Biochemist: We start from an antibody Fv, a VH paired with a VL, against a DUF5678 domain-containing protein from an unclassified member of the Caudoviricetes. The target sequence may be only one domain of that protein.
Target: METIFKKERAYFEKKLPEFLKDHRNQIVAIEDEHVIGFFQSMDEALENLIYEMHKKPGTFIVQKVIPLEEELAVVTRVHF
Starting design: VH: DVQLQESGPGLVKPSQSLSLTCTVTGYDDIGSFPSNWIRQFPGNKLEWMGYIQYPAKTYYNPSLKSRISITRDTSKNQFFLQLNSVTTEDTATYYCAINLNLATYWGQGTLVTVSA VL: DIVLTQSPTIMSVSPGEKVTLTCSASSSISPLYLYWYQQKPGSSPKVWIYSANYLASGVPARFSGSGSGTSYSLTISSMEAEDAASYFCLQSSSTPVTFGGGTKLELK

Computed backbone of the complex, before any changes:
Amino acid sequence: METIFKKERAYFEKKLPEFLKDHRNQIVAIEDEHVIGFFQSMDEALENLIYEMHKKPGTFIVQKVIPLEEELAVVTRVHF
Amino acid sequence: DVQLQESGPGLVKPSQSLSLTCTVTGYDDIGSFPSNWIRQFPGNKLEWMGYIQYPAKTYYNPSLKSRISITRDTSKNQFFLQLNSVTTEDTATYYCAINLNLATYWGQGTLVTVSA
Amino acid sequence: DIVLTQSPTIMSVSPGEKVTLTCSASSSISPLYLYWYQQKPGSSPKVWIYSANYLASGVPARFSGSGSGTSYSLTISSMEAEDAASYFCLQSSSTPVTFGGGTKLELK
Repeated sequence: METIFKKERAYFEKKLPEFLKDHRNQIVAIEDEHVIGFFQSMDEALENLIYEMHKKPGTFIVQKVIPLEEELAVVTRVHF
Repeated sequence: DVQLQESGPGLVKPSQSLSLTCTVTGYDDIGSFPSNWIRQFPGNKLEWMGYIQYPAKTYYNPSLKSRISITRDTSKNQFFLQLNSVTTEDTATYYCAINLNLATYWGQGTLVTVSA
Repeated sequence: DIVLTQSPTIMSVSPGEKVTLTCSASSSISPLYLYWYQQKPGSSPKVWIYSANYLASGVPARFSGSGSGTSYSLTISSMEAEDAASYFCLQSSSTPVTFGGGTKLELK
């Protein structure tokens, strides 16, 4: 029914083998079907996405770059 | 559009367990992101109770650690709160909330009264 | 646990006056994880300000947020009747997530 972030998630999964080459354990931010950036931590990602780039929450995903078999990488800090 | 709805008994007796269900519509992968319970006491004070996140990892407020259990059923797009050994001090409005990346969606809340 | 203190519990303000609501943290927190929520009676809390100073969608430009470390504020440049509500700060910089006790903002 609802497809929020399915496009972004599919893009992440498609590109993940390439991301793992140089960005393992980094945070990738994806809007629609393109990479906004790679970051060394969630704090760095949010500082850039929110304060520098003024992105609105809910318009992009952030994912840890790790193999899918290690489960979906969901950052442990919650945003409210 | 993402919507959350709390459901469960509105009246619970002291020493029993409080059990609530949050049903999520408009988003079908609740396991990937934190699913929270928050409560609001009479007098409006808010308390975060905890959340569950893939692969069923839970994080609880230490104030509730021995009494709280949060579980989920991803096939039904639901997550659950159980609070054991309740007292009248657990009377509150209970909210569920999910964090979809950096956006948070709240249910409308359900009042649970703990009374003899 | 990080304690967020909001004072006063109730504030009465005339239309058109400047409003400043404060939130003090018991230890330093990252402004990235400091939020303000607005709540009207009978409704769930709604995010009003993200990451200390970023307005949520639909929030009037008369609202602003500021702060860092242990001291944060929400400002309304000119009080409107629709702004009467309870305002809570909250932090998710460290676990457990904690809320301030709230300030009820009333129209005088």
Residues are numbered sequentially along each chain shown, and H: and L: mark the binder's heavy and light chains. How does this design sit?

Structural biologist: Everything we discuss, structures and binding effects alike, is computed, not measured at the bench. In the model, both chains close around the target's C-terminal stretch, V74 to F80. H:N99 and H:T104 in CDR-H3 hydrogen-bond to the backbone of target H79, while H:L102 packs against L46, P57, F60 and H79. The light chain surrounds target F80 with L:Y35, L:Y37, L:L90 and L:V97. Its CDR-L1 residues L:L32 and L:Y33 lie on the helix around target D43 and L46, and CDR-L2 reaches target I50 and Y51.

Biochemist: The first variant carries two CDR-H1 mutations, H:Y27I and H:P34I. How does it rank?

Structural biologist: It ranks level with the reference, which stays as it is. H:Y27 only grazes target E2 and I4, whereas isoleucine rests on T3. H:P34 packs on V78, and isoleucine keeps that contact and adds T76. Probably one modest nonpolar contact is simply standing in for another.

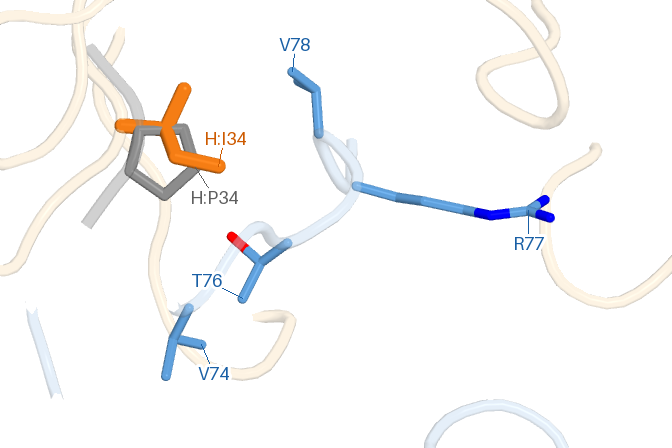
Close-up of H:P34I, with the old side chain in gray, the new one in orange and target residues V74, T76, R77 and V78 in blue. Dashes in these pictures mark polar contacts in a single prediction; some don't hold up in repeat predictions, and the text doesn't count them.

Biochemist: Next come four mutations together: H:F33L in CDR-H1, H:N101L in CDR-H3, and L:L32V and L:Y33R in CDR-L1.

Structural biologist: This variant comes out behind in the prediction, so the reference is unchanged. The model can't place it reliably, which leaves only the old contacts to read. H:F33 hardly meets V74, but H:N101 packs on F5 and I61, L:L32 covers D43, L46, E47 and Y51, and L:Y33 hydrogen-bonds to D43 while packing on L46, R77 and H79. The smaller valine may cover the helix less well, but four changes at once hide the cause.

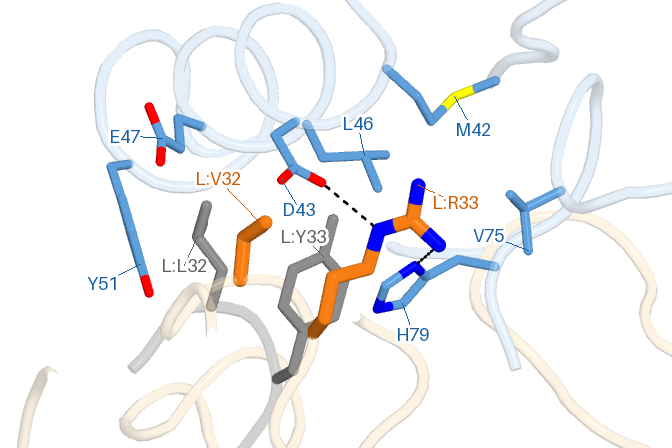
Close-up of L:Y33R and L:L32V with target residues M42, D43, L46, E47, Y51, V75 and H79.

Biochemist: What about L:S51D in CDR-L2 with L:L90R in CDR-L3? Both bring in charge.

Structural biologist: The pair ranks worse, and the reference stands. L:S51 packs on target I50 and Y51 and makes a backbone hydrogen bond to Y51; L:L90 packs on F80. The variant has no dependable modelled placement. A charged arginine is probably a poor match for the nonpolar ring of F80, though the aspartate could share the blame.

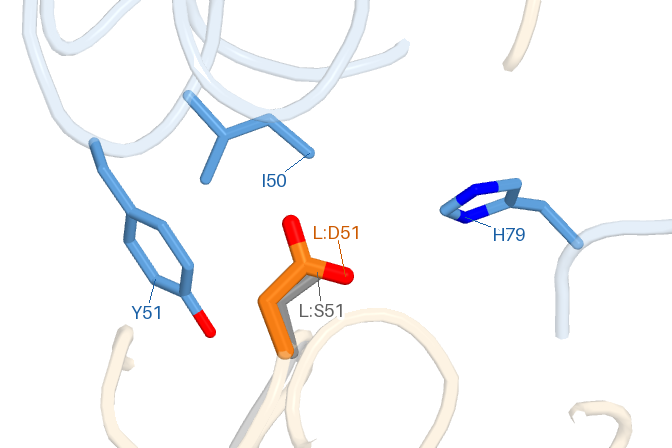
Close-up of L:S51D, the variant laid onto the reference's pose, with target residues I50, Y51 and H79.

Biochemist: Now H:Y51H in CDR-H2, together with L:Y33R in CDR-L1.

Structural biologist: There is little to separate this variant from the reference in the prediction, and the reference is kept. Histidine at H:51 loses most of tyrosine's packing on target V78. L:R33 swaps a hydrogen bond to D43 for a salt bridge, but also lies close to the like-charged R77. L:S51 loses its packing on I50. The attraction to D43 may roughly offset the repulsion and the lost packing.

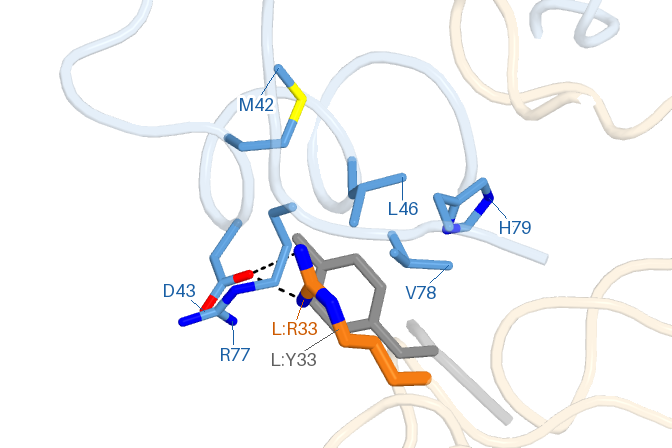
Close-up of L:Y33R with target residues M42, D43, L46, R77, V78 and H79.

Biochemist: The next variant lengthens one polar side chain, H:N101Q in CDR-H3, and replaces an aromatic one, L:Y54R in CDR-L2.

Structural biologist: It is a better predicted binder and becomes the new reference. H:Q101 keeps the packing on target F5 and I61 and adds a hydrogen bond to the backbone of V62. L:Y54 packs on I50 and K56; arginine leaves K56, stays on I50, adds Y51, and hydrogen-bonds to both their backbones and to H54. Longer polar side chains probably help by reaching the target's backbone, but the two mutations aren't tested apart.

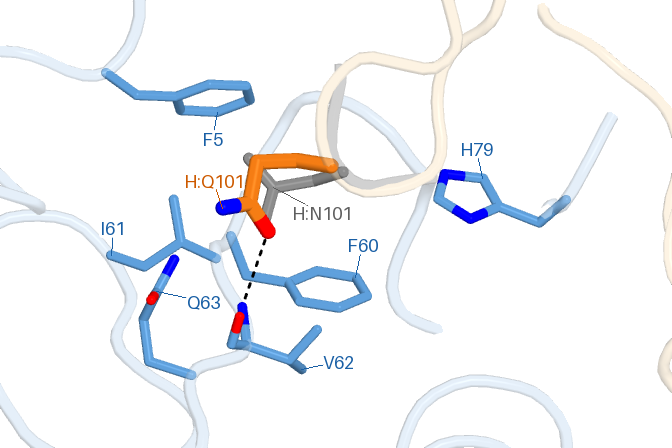
Close-up of H:N101Q with target residues F5, F60, I61, V62, Q63 and H79.

Biochemist: Four more mutations: H:N99D and H:T104F in CDR-H3, L:Y35W in CDR-L1, and L:Y50R in the light-chain framework.

Structural biologist: Far worse in the predicted ranking, so the reference holds. No trustworthy arrangement emerges from the model. In the reference, H:N99 and H:T104 both hydrogen-bond to the backbone of target H79, L:Y35 packs on H79 and F80 and bonds to the backbone of F80, and L:Y50 packs on I50 and P57. Phenylalanine can't replace threonine's side-chain hydrogen bond, which is a likely part of the loss, but only a part.

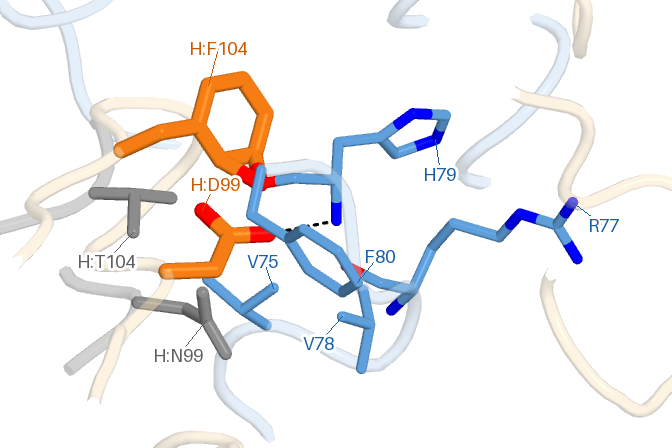
Close-up of H:N99D and H:T104F with target residues V75, R77, V78, H79 and F80.

Biochemist: Two of those positions return with milder changes, H:N99S and L:Y50L.

Structural biologist: The variant is a poorer predicted binder, and the reference remains. Serine still hydrogen-bonds to the H79 backbone and also packs on H79. L:L50, however, scarcely meets P57 and loses I50, while L:S51 loses both its packing on I50 and its backbone bond to Y51. New packing by H:N36 on F80 and H:A103 on P57 doesn't make up for this. Leucine lacks tyrosine's broad ring, which may be why the light-chain side loosens.

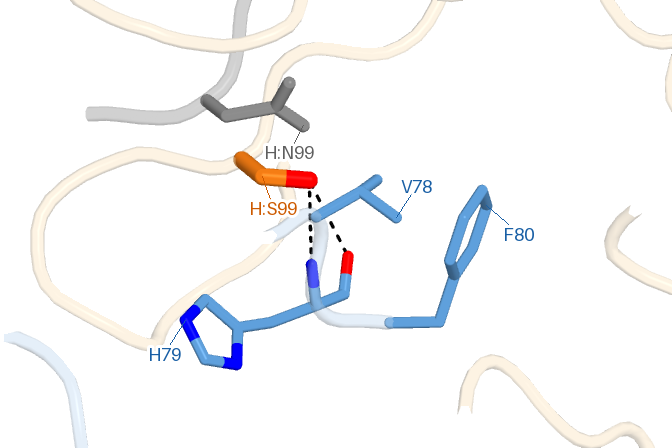
Close-up of H:N99S with target residues V78, H79 and F80.

Biochemist: Then H:T104S in CDR-H3, L:Y35A in CDR-L1, L:Y50F in the framework and L:N53D in CDR-L2.

Structural biologist: It ranks worse, and the reference carries on. H:S104 keeps F80 but loses the hydrogen bond to the H79 backbone. L:A35 just brushes F80, without tyrosine's bond to its backbone or the packing on H79. L:F50 holds P57 and exchanges I50 for H79, and L:D53 stays marginal near Y51. L:Y37 and L:R54 also lose hydrogen bonds, to the F80 backbone and to H54. H:N36 and H:N99 gain F80, and H:L100 gains F5. Alanine is probably too small to fill tyrosine's place, but the four effects can't be separated.

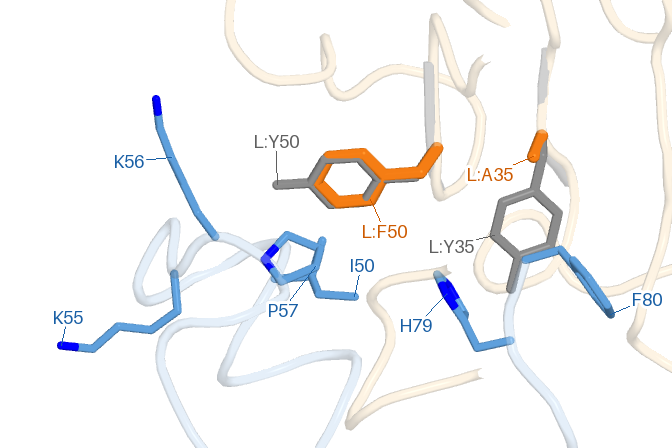
Close-up of L:Y50F and L:Y35A with target residues I50, K55, K56, P57, H79 and F80.

Biochemist: How do H:N99V in CDR-H3 and L:S92P in CDR-L3 do together?

Structural biologist: About as well as the reference in the prediction, which therefore doesn't change. Valine gives up asparagine's hydrogen bond to the H79 backbone and packs on F80. Proline loses serine's bond to the V78 backbone and touches R77 and V78 only lightly. H:N36 gains packing on F80. The extra nonpolar contact with F80 may balance the lost hydrogen bonds.

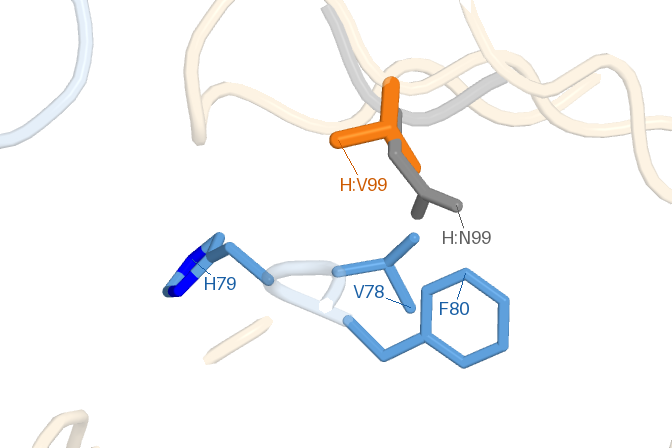
Close-up of H:N99V with target residues V78, H79 and F80.

Biochemist: L:S92 comes up again, this time as L:S92D, alongside H:P55N in CDR-H2.

Structural biologist: This one comes out ahead in the prediction and is the new reference. H:N55 touches target L72 as lightly as proline did. L:D92 forms a salt bridge and a backbone hydrogen bond with R77, packs on V78 and F80, and bonds to the F80 backbone. Elsewhere, H:L100 gains F5, H:Q101 bonds to Q63, and L:Y35 bonds to H79. The opposite charges of L:D92 and R77 offer a plausible reason, though H:P55N isn't isolated.

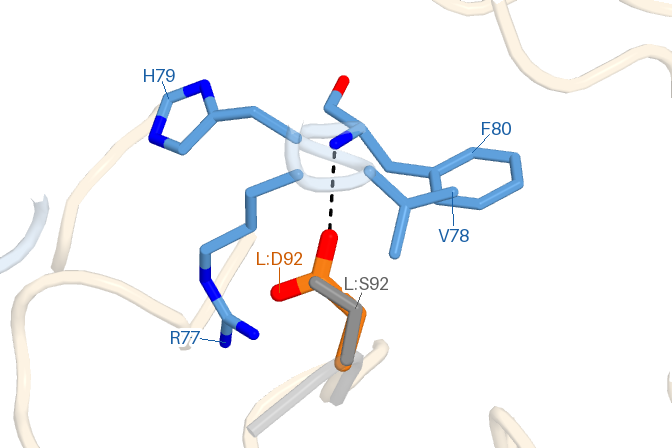
Close-up of L:S92D with target residues R77, V78, H79 and F80.

Biochemist: Next, H:N55I in CDR-H2 and L:Y33E in CDR-L1.

Structural biologist: A much poorer predicted binder, so the reference is untouched. H:N55 has little contact to lose, but L:Y33 now hydrogen-bonds to both D43 and R77 and packs on D43, L46, R77 and H79. The variant can't be placed with confidence. Glutamate would bring a second negative charge up to D43, a likely penalty, though the isoleucine may matter too.

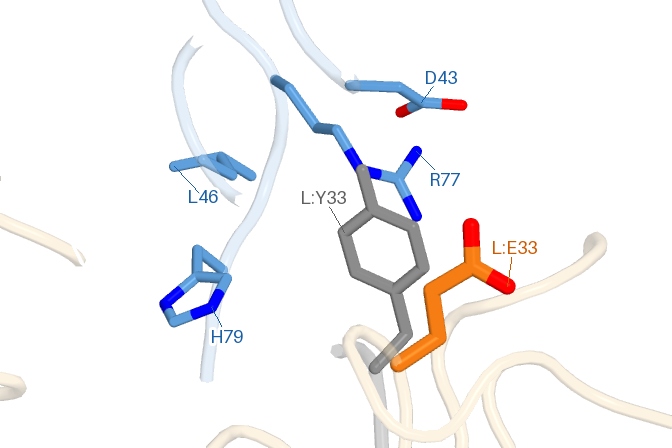
Close-up of L:Y33E, the variant laid onto the reference's pose, with target residues D43, L46, R77 and H79.

Biochemist: And two tyrosines, H:L102Y in CDR-H3 and L:S51Y in CDR-L2?

Structural biologist: They rank far worse together, and the reference stays. H:L102 packs on target L46, F60, V62 and H79 and makes a backbone hydrogen bond to H79. L:S51 packs on Y51 and bonds to it through its backbone. The model offers no firm view of the new side chains. Both are much larger than those they replace, so crowding is a reasonable suspicion at either site.

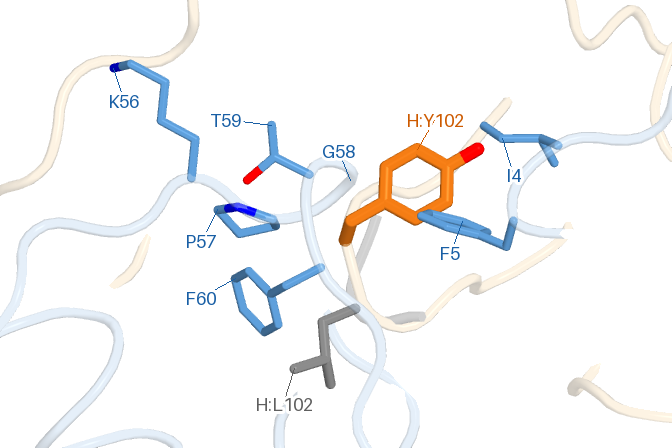
Close-up of H:L102Y, the variant laid onto the reference's pose, with target residues I4, F5, K56, P57, G58, T59 and F60.

Biochemist: The next variant has H:G26E in CDR-H1 and L:V97T in CDR-L3.

Structural biologist: It falls behind in the prediction, leaving the reference in place. H:E26 lightly touches M1, where glycine skimmed T3 and I4. L:T97 keeps F80 and adds a hydrogen bond to R77, and H:N36 gains F80. Yet L:D92 loses its backbone bond to R77 and its bond to the F80 backbone, and H:Q101 loses Q63. The new polar contact may not repay those losses.

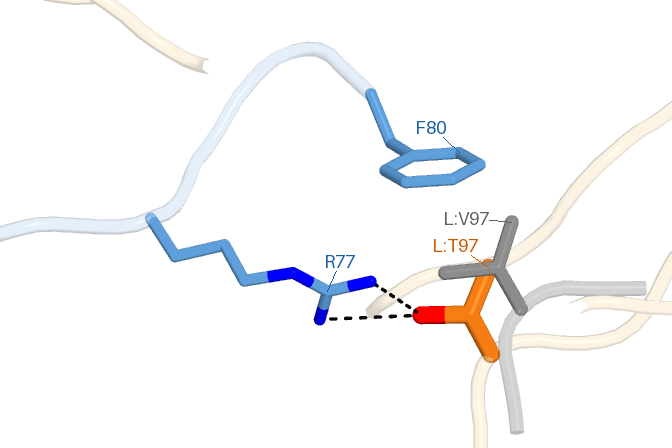
Close-up of L:V97T with target residues R77 and F80.

Biochemist: H:L102Y returns with H:Y105D, also in CDR-H3, plus L:Y35R in CDR-L1 and L:D92R in CDR-L3.

Structural biologist: The predicted ranking drops sharply, and the reference is retained. Again the variant lacks a reliable placement. H:Y105 barely reaches I4, but the other three positions carry much of the interface: H:L102 on L46, F60, V62 and H79, L:Y35 on H79 and F80, and L:D92 on R77, V78 and F80. Arginine at L:92 would face R77 with like charge, one probable cost among several.

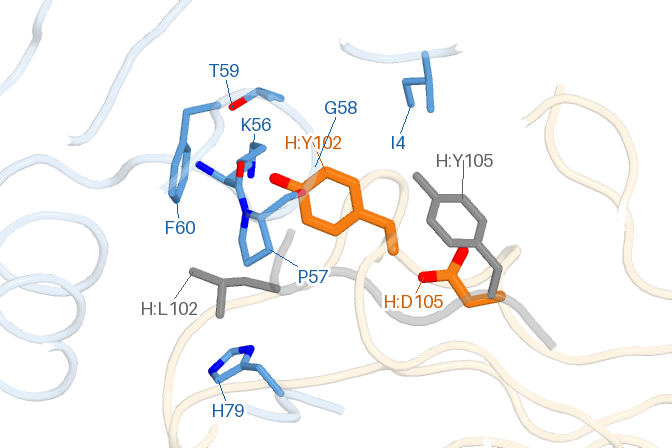
Close-up of H:L102Y and H:Y105D, the variant laid onto the reference's pose, with target residues I4, K56, P57, G58, T59, F60 and H79.

Biochemist: H:L102Y once more, now paired only with L:Y50L.

Structural biologist: Still far worse in the prediction, with no change of reference, but here the contacts can be read. H:Y102 keeps L46, F60 and H79 and gains G58 and V78, while losing V62 and the backbone bond to H79. L:L50 moves from P57 to H79. H:Y27 loses I4, H:Y51 loses V78 and H:L100 loses F5, against gains by H:N36 on F80, L:R54 on I50 and the L:P31 backbone to Y51. Tyrosine's size may disturb the heavy chain's fit, but these contacts don't fully explain so large a drop.

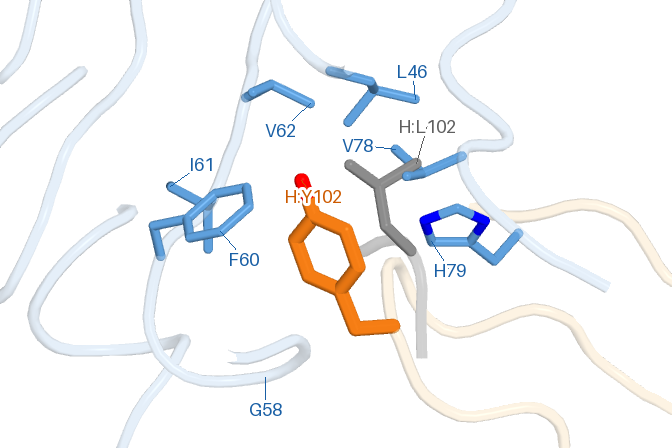
Close-up of H:L102Y with target residues L46, G58, F60, I61, V62, V78 and H79.

Biochemist: Now three neighbors in CDR-H3, H:L100D, H:L102M and H:A103V, with L:S93Y in CDR-L3.

Structural biologist: The variant ranks better and becomes the reference. H:D100 keeps F5, drops I4 and forms a salt bridge with target R9. H:M102 gives up L46, F60, V62 and the backbone bond to H79, but packs on I50, P57 and H79. H:V103 packs on I4, F5 and P57, which alanine barely met, and L:Y93 makes a backbone bond to R77. H:F33 gains R9 and H:N36 gains F80, while H:Y27 loses I4 and L:Y33 and L:Y35 lose bonds to R77 and H79. Opposite charges at H:D100 and R9 probably help, but the four mutations share the credit.

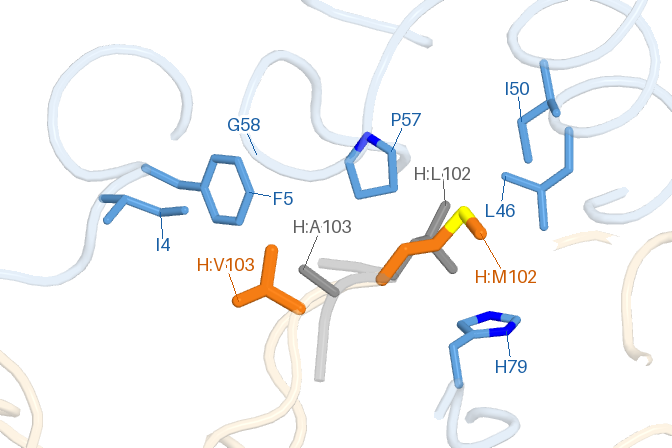
Close-up of H:L102M and H:A103V with target residues I4, F5, L46, I50, P57, G58 and H79.

Biochemist: What do H:P34D in CDR-H1 and H:A56G in CDR-H2 do?

Structural biologist: Next to nothing to the predicted ranking, so the reference is kept. H:D34 loses proline's packing on V78, and H:56 has no lasting contact either way. H:F33 also loses R9, and H:Y54 and H:N55 lose contacts with L72. The contacts alone would suggest a loss, so they don't explain the tie.

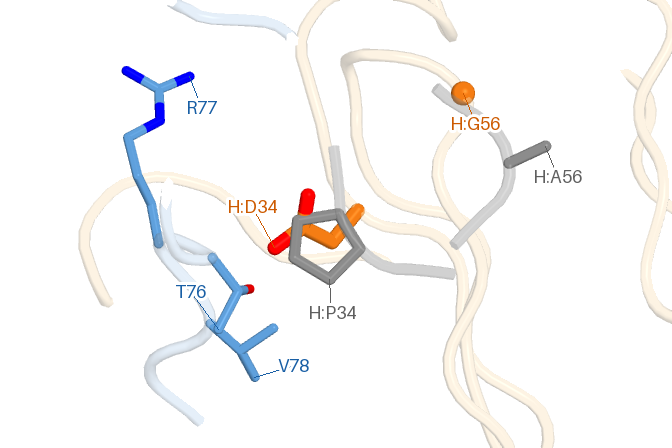
Close-up of H:P34D and H:A56G with target residues T76, R77 and V78.

Biochemist: So which design is best overall?

Structural biologist: The one carrying H:L100D, H:L102M, H:A103V and L:S93Y on top of H:N101Q, L:Y54R, H:P55N and L:S92D. It ranks far better than the starting design in the prediction.
Final design: VH: DVQLQESGPGLVKPSQSLSLTCTVTGYDDIGSFPSNWIRQFPGNKLEWMGYIQYNAKTYYNPSLKSRISITRDTSKNQFFLQLNSVTTEDTATYYCAINDQMVTYWGQGTLVTVSA VL: DIVLTQSPTIMSVSPGEKVTLTCSASSSISPLYLYWYQQKPGSSPKVWIYSANRLASGVPARFSGSGSGTSYSLTISSMEAEDAASYFCLQDYSTPVTFGGGTKLELK

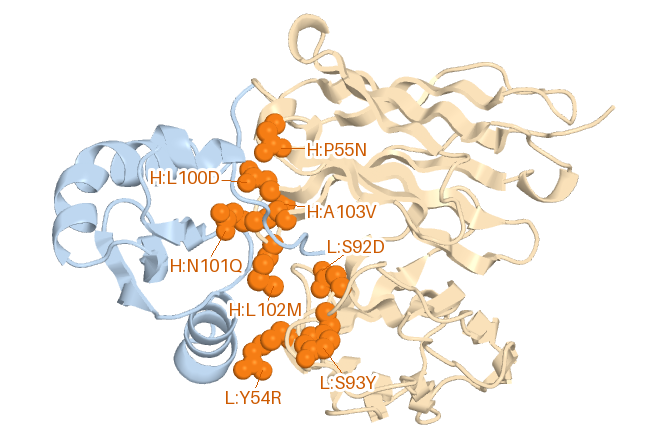
The whole final complex, with the target in pale blue, the binder in pale orange and the side chains that differ from the start as orange spheres.

Biochemist: What, then, does this target want from a binder?

Structural biologist: The predictions favor a nonpolar and aromatic enclosure for target F80, built by H:W106, L:Y35, L:L90 and L:V97. Around it, they favor side chains that bond to the target's backbone: H:T104 to H79, H:Q101 to V62, and L:R54 to I50 and Y51. Charge should oppose charge, as with L:D92 facing R77 and H:D100 facing R9. L:Y33 serves D43 well; arginine there ties once and loses once in a larger group, while glutamate appears only in a much poorer variant.

At H:102, a flexible, nonpolar methionine belongs to the best design, whereas tyrosine ranks far worse in all three variants that carry it, always with company. Keep L:Y50 and L:Y35, since every variant that changes either ranks worse, though never through that change alone. Be wary of arginine at L:90 or L:92, and of aspartate or tyrosine at L:S51, with the same doubt about partners. H:P34 looks tolerant, as isoleucine and aspartate both roughly tie. H:N99 is less clear: valine ties, while serine and aspartate appear in losing combinations. Whether any of these designs really binds is still unknown.